# Shaping a nanobody for a Halobacillus G39P domain

A glutamate on a helix, within reach of several nanobody residues at once, is the most distinctive feature of this site. Around it lie more acidic residues and a stretch of hydrophobic surface. The target is the replicative helicase inhibitor G39P N-terminal domain-containing protein from Halobacillus, possibly just one domain of it. Every structure and binding verdict here comes from computation, not experiment.

Target sequence: MKYDEAVEVLETMEELFNGKFKITKRKLDVFVPELERMAFIPVMEKLFDYAVVHPFPPTLSDIAVYEPKPNDHLEKMRQWDEEAAKVPEETKRLFEEKFNELLRKVSK

Starting nanobody: QVQLQESGGGLVQPGGSLRLSCAASGSISGRTIMGWYRQAPGKQREPVAISFSRGITAYAEPVKGRFTISRDNAQNKVYLQMNSLKPEDTAVYYCWLLILAQRTSSWGQGTQVTVSS

Predicted structure:
Amino acid sequence: MKYDEAVEVLETMEELFNGKFKITKRKLDVFVPELERMAFIPVMEKLFDYAVVHPFPPTLSDIAVYEPKPNDHLEKMRQWDEEAAKVPEETKRLFEEKFNELLRKVSK
Amino acid sequence: QVQLQESGGGLVQPGGSLRLSCAASGSISGRTIMGWYRQAPGKQREPVAISFSRGITAYAEPVKGRFTISRDNAQNKVYLQMNSLKPEDTAVYYCWLLILAQRTSSWGQGTQVTVSS
């Protein structure tokens, strides 16, 4: 992904985990080079999936996707359906499903 | 709560253009993601275009190169410029907004776009 996309990922993390994740110069220096090796849309998908069930920020390894994997989307959909069924908050679940559908069906 | 109001839909001939607008009102704080969905008769609602909080955009494959999403953060507005319209673009178009910090989304009521010769 490009630099602007890497910053979008980090700013999205800062908003989703407000008070638990802050963007600093050190984080930019460490995270951005690694994110630039990853695919933007798949990483954003994993970030939102992670945020559904975790109250604390992920590591980069939790959200890393280094190449688009077209066949992985179908398996991820089945996994998300099972994990979402365990989450008690229906509004969060519906929100994540609709956003993740958008990410999978659009491309930069 | 956030309310979304679409405008700019209508009837247009194939190859024509329309510009959809969406105004967001209510309590909006923090970063937002905005976008457009559409629903054709007898089909599921599908994403069309998304604008991420920094203005990075993504498009559904059928509309790439023909549609352009843009946003005005100062006015909390999002736009969809639709060019080279085809009959298969006929649908109700919905504005969508996500407030990231609250993890809440809102939908507009939709605006009809009809492309017919």

That glutamate is target E8. Numbering runs sequentially along each chain rather than following an antibody scheme. Mutations are always in the nanobody, and each mutant is built from and compared with the working design, the best so far.

## 1. S53Q and R54K

In CDR2, S53 hydrogen-bonds to target E8. R54 lies against V7, E8 and E11, with a backbone hydrogen bond to E8 and a salt bridge to E11. What happens if they become glutamine and lysine?

Prediction: The mutant underperforms in silico and adopts a different pose. K54 keeps only the salt bridge, and Q53 has no lasting contact. Losing the hold on E8 probably matters.

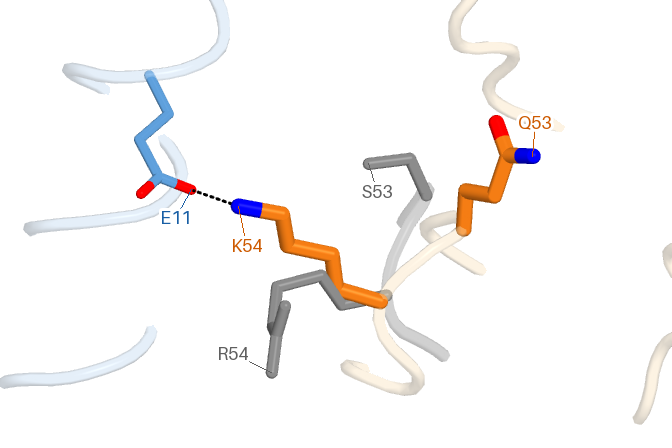
S53Q and R54K near target E11, with the old binder overlaid on the new pose; old side chains are gray, new ones orange and target residues blue. Only one of the repeated predictions is pictured each time, with dashes for its possible hydrogen bonds; the discussion ignores those that don't recur across predictions.

## 2. S53D and R54P

How do aspartate and proline fare in the same positions, facing target E8 and E11?

Prediction: A large predicted loss, with no reliable pose. Aspartate may repel the glutamates, while proline has neither a positive charge nor a backbone NH. Either could be responsible.

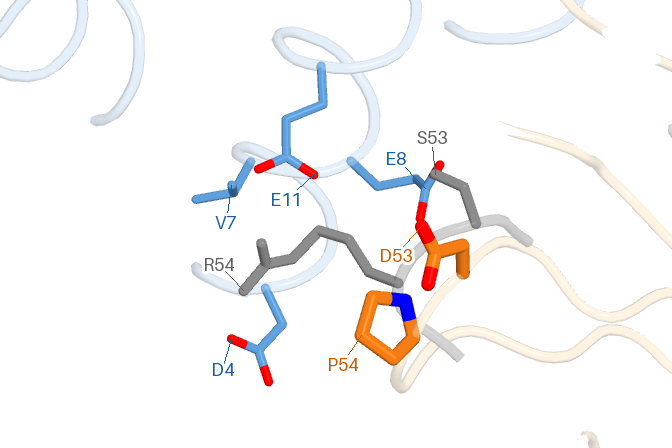
S53D and R54P overlaid on the earlier pose, near target D4, V7, E8 and E11.

## 3. F52K

F52 in CDR2 rests against target E8, F40, I41, M44 and L103. How does lysine suit these neighbors?

Prediction: The mutant is far less likely to bind, by the model, and its placement is uncertain. Despite nearby E8, the patch is mostly hydrophobic, so burying a charge there is probably costly.

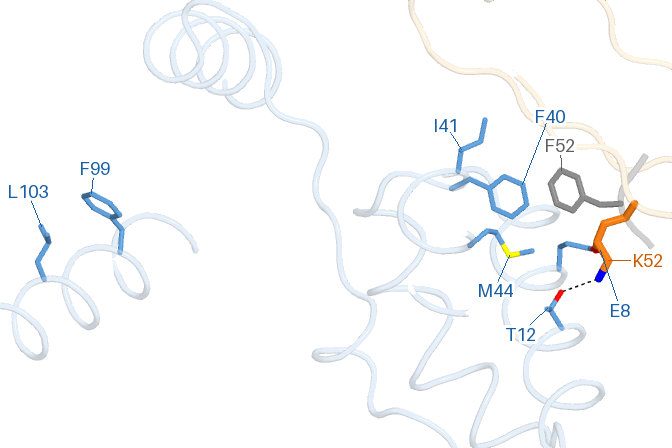
F52K among target E8, F40, I41, M44 and L103.

## 4. I56P and R103Y

I56 in CDR2 covers target D4, E5, E8 and F40. R103 in CDR3 hydrogen-bonds to the target backbone at L16 and A51 and touches L16 and F95. What do proline and tyrosine do here?

Prediction: The pair is predicted to destabilize the complex severely, and no trustworthy pose emerges. Proline may distort CDR2, and tyrosine is unlikely to reproduce arginine's hydrogen bonds.

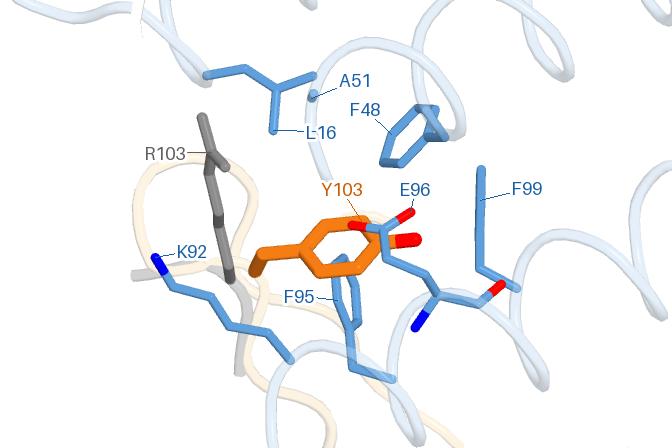
R103Y overlaid on the earlier pose, near target L16, F48, A51 and F95.

## 5. F52A

What follows when the ring against target F40, I41 and M44 shrinks to a methyl group?

Prediction: The mutant performs about the same in silico and is not kept. A52 touches only E8, and the pose shifts. Nanobody R31 loses its hold on target E11 and E15, while framework Y37 reaches target E45 and framework P47 reaches I41 and E45. These new contacts may compensate.

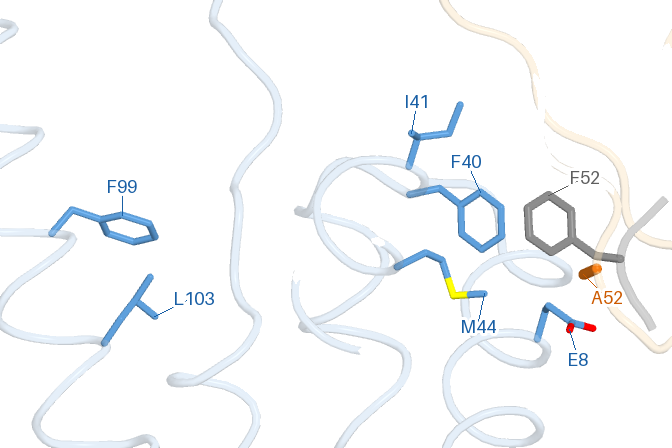
F52A with target E8, F40, I41, M44 and L103.

## 6. I33W and S53D

I33 in CDR1 touches target F99, and S53 bonds to E8. How do tryptophan and aspartate compare?

Prediction: This mutant underperforms badly in silico, without a dependable pose. S53D again puts an acid beside an acid, though crowding by tryptophan could also contribute.

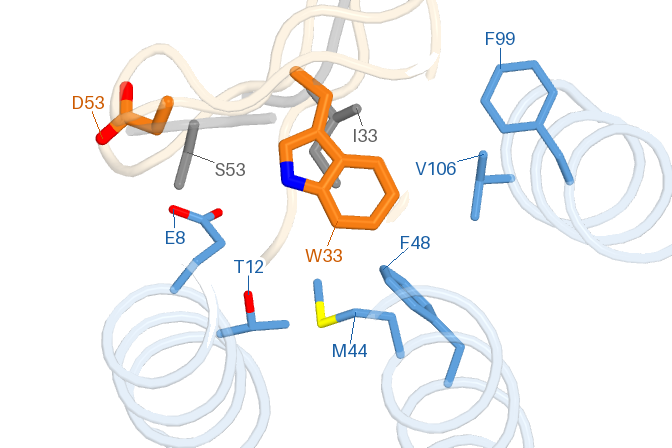
I33W and S53D near target E8, M44, F48 and F99.

## 7. F52I and R54F

F52 meets the target's hydrophobic patch, while R54 pairs with E11. What if they become isoleucine and phenylalanine?

Prediction: The predicted loss is large, and the model cannot place the nanobody with confidence. Phenylalanine cannot form the salt bridge, a plausible cause, but the two effects are not separated.

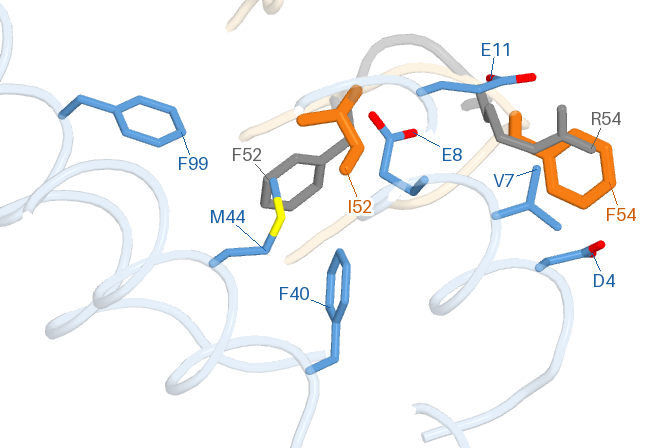
F52I and R54F overlaid on the earlier pose, near target E8, E11, F40 and M44.

## 8. L100H

L100 in CDR3 nestles against target T12, E15 and F48. How does histidine suit that spot?

Prediction: The mutant is much less likely to bind, by the model, and finds no convincing pose. A flat, polar ring probably fits this space less well than an aliphatic side chain.

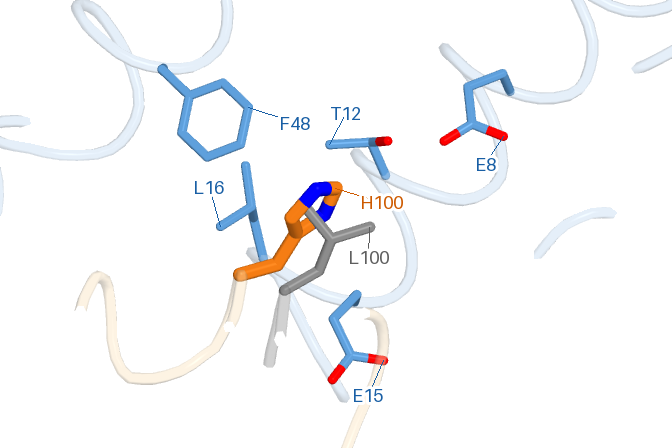
L100H among target T12, E15, L16 and F48.

## 9. F52L and T57A

F52 lies on target F40, I41 and M44, while T57 in CDR2 has no persistent target contact. What comes of leucine and alanine here?

Prediction: A large predicted loss, again with an uncertain pose. The contacts do not explain it, since even alanine is tolerated at 52.

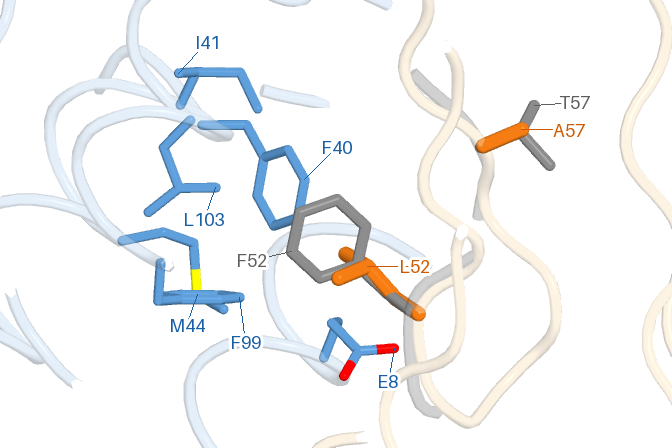
F52L and T57A overlaid on the earlier pose, near target F40, I41, M44 and L103.

## 10. G30L and R103L

G30 in CDR1 grazes target E15, and R103 bonds to the target backbone at L16 and A51. How does leucine serve in both places?

Prediction: The pair is predicted to destabilize the complex. L30 still only grazes E15, the new leucine at 103 touches only L16, and nanobody R31 loses its backbone bond to E15. The missing hydrogen bonds are a likely cause.

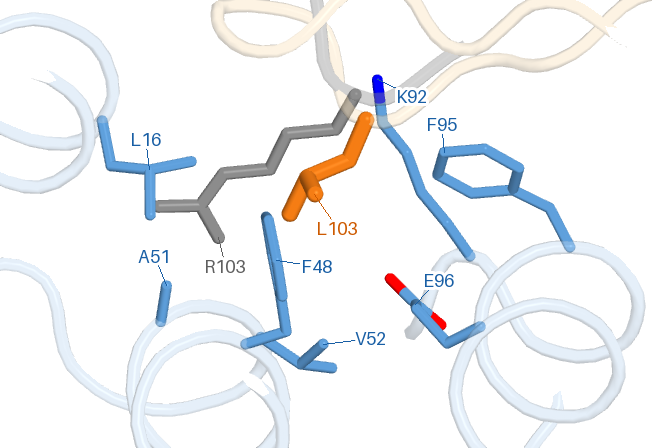
R103L near target L16, F48, A51 and F95.

## 11. L100I and S105L

L100 touches target T12, E15 and F48, while S105 in CDR3 just brushes F95. What do isoleucine and leucine bring?

Prediction: A predicted gain, and this becomes the working design. I100 retains T12 and E15 and exchanges F48 for L16, while L105 makes no consistent contact. A better fit at 100 is plausible, although neither mutation is tested alone.

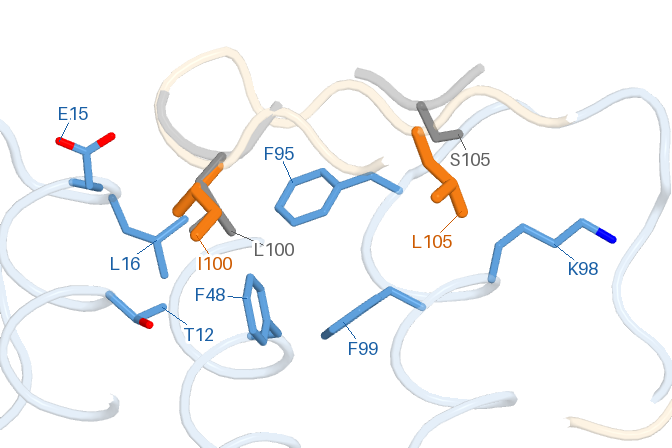
L100I and S105L with target T12, E15, L16, F48 and F95.

## 12. R54Y

R54 now forms salt bridges with target D4 and E11, besides touching V7 and E8. What changes with tyrosine?

Prediction: The mutant is less likely to bind, by the model. Y54 keeps the backbone bond to E8 and lies against E8 and E11, but the salt bridges vanish. New contacts from nanobody G55 to E8 and A101 to E15 apparently do not make up for the charge.

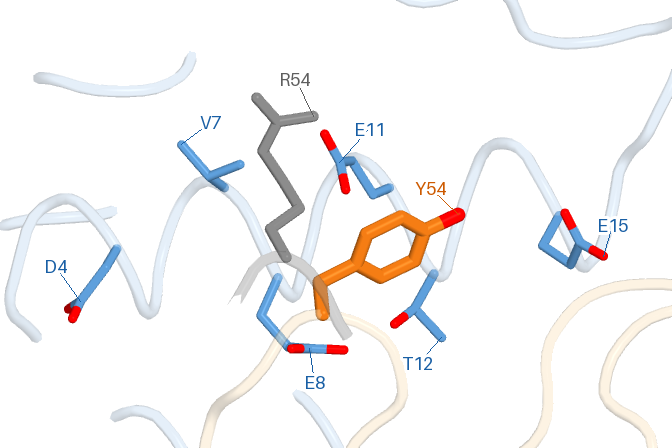
R54Y facing target D4, V7, E8 and E11.

## 13. F52W and I56T

F52 contacts target E8, F40, I41 and M44, and I56 covers D4, E5 and E8. What about a larger ring and a smaller, polar neighbor?

Prediction: The mutant underperforms by a wide margin in silico. W52 keeps its partners and adds target L103, while T56 only skims D4 and E5. Lost packing at 56 may be responsible, or tryptophan may strain the fit.

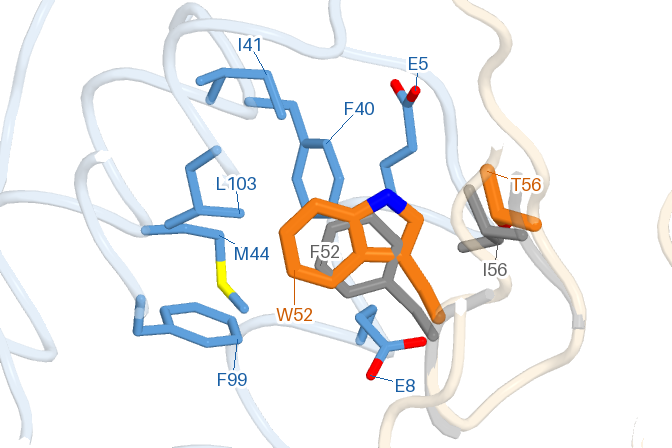
F52W and I56T near target E5, E8, F40, I41 and M44.

## 14. S53N

S53 makes both backbone and side-chain hydrogen bonds to target E8. How does asparagine compare?

Prediction: S53N is predicted to stabilize the complex and joins the working design. N53 keeps only the backbone bond, but nanobody R31 gains salt bridges to target E14 and E15 and a hydrogen bond to the E11 backbone. The benefit may be indirect, through the positioning of CDR1.

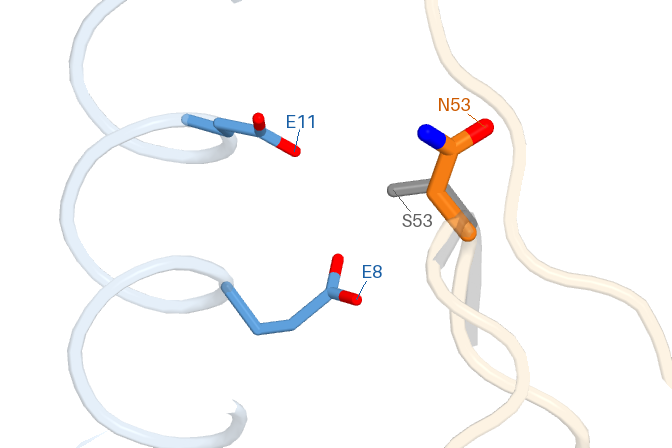
S53N beside target E8 and E11.

## 15. R31K and A101R

R31 in CDR1 forms salt bridges with target E11, E14 and E15, and A101 in CDR3 touches E15. What results from lysine at 31 and arginine at 101?

Prediction: The mutant outperforms the working design in silico and replaces it. K31 loses the salt bridges but still lies against E11 and E15, keeping its backbone bond to E15. R101 forms a salt bridge with E15 and reaches target N18. This may be a better placement of charge, though neither mutation can claim the credit alone.

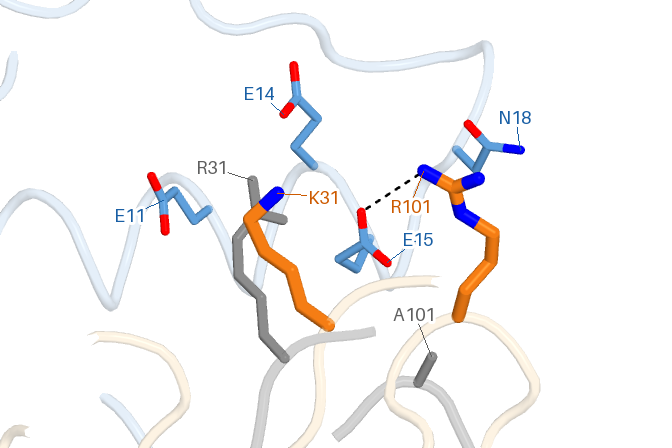
R31K and A101R with target E11, E14, E15 and N18.

## 16. F52P and I56M

F52 and I56 both touch target E8 and F40. How do proline and methionine fare there?

Prediction: The model finds binding far less likely and gives no credible pose. Proline may disturb the CDR2 backbone, while methionine's part is unknown.

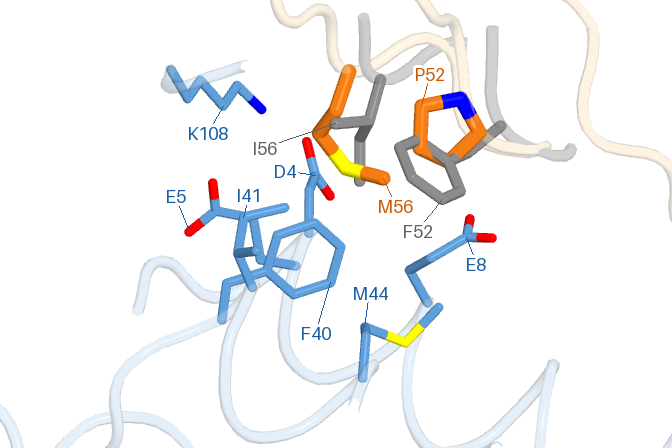
F52P and I56M near target D4, E8, F40, I41 and M44.

## 17. K31Y and R103I

K31 lies against target E11 and E15, and R103 bonds to the backbone of L16 and A51. What happens with tyrosine and isoleucine?

Prediction: A large predicted loss. Y31 keeps the same contacts, I103 touches L16 and F95 without hydrogen bonds, and nanobody I100 adds target F48. Losing the backbone bonds, along with positive charges near an acidic surface, probably outweighs the added packing.

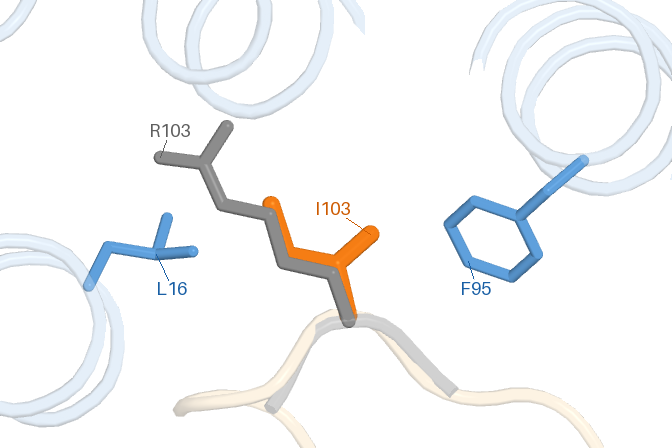
R103I near target L16 and F95, with the old binder overlaid on the new pose.

## 18. I33N and L98I

I33 in CDR1 and L98 in CDR3 now both rest on target F48. How do asparagine and isoleucine suit this aromatic neighbor?

Prediction: The mutant underperforms in silico. N33 hardly reaches F48, and I98 contacts target F95 and F99 instead. Although nanobody K31 gains a salt bridge and the framework and CDR2 add packing, N53 loses its bond to E8 and I100 leaves T12. Uncovering F48 may loosen the fit.

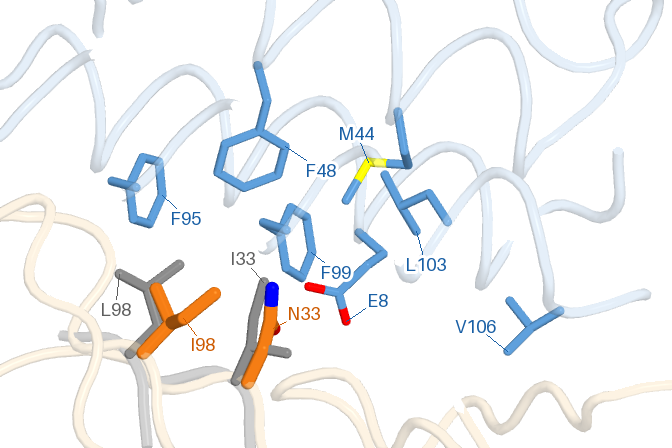
I33N and L98I near target E8, F48, F95 and F99.

## What this target wants

The best design is mutant 15, carrying R31K, S53N, L100I, A101R and S105L. It far outperforms the start in silico, with a confidently modelled interface.

Final nanobody: QVQLQESGGGLVQPGGSLRLSCAASGSISGKTIMGWYRQAPGKQREPVAISFNRGITAYAEPVKGRFTISRDNAQNKVYLQMNSLKPEDTAVYYCWLLIIRQRTLSWGQGTQVTVSS

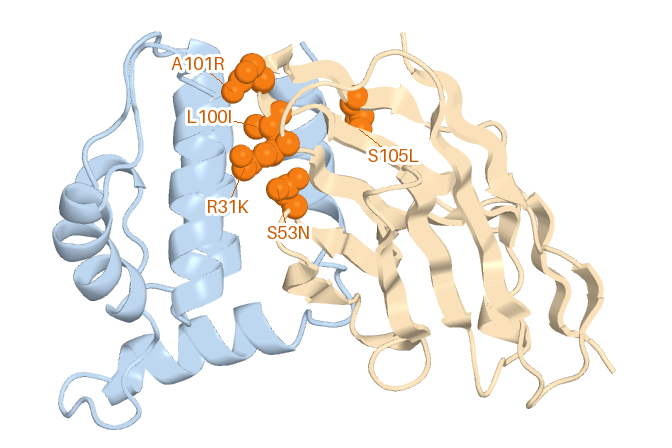
The final complex, with the target pale blue, the nanobody pale orange and side chains that differ from the start as orange spheres.

Along the target's acidic helix, the predictions favor positive charge: nanobody R54 toward D4 and E11, and K31 and R101 around E15. They favor asparagine at 53, whose backbone bonds to E8. Arginine also appears suited to 103, where it bonds to the target backbone at L16 and A51, although its replacements all come with other mutations.

Elsewhere they favor hydrophobic side chains: nanobody I100 against target T12 and L16, I33 and L98 on F48, and F52 and I56 around F40. W96 on target F99 is retained but never varied. The ring at 52 is not indispensable, since alanine performs similarly in a shifted pose.

The clearest things to avoid, by the model, are lysine at 52, tyrosine at 54 and histidine at 100. Paired mutations also argue, less directly, against aspartate at 53, proline in CDR2 and polar replacements at 33 and 56.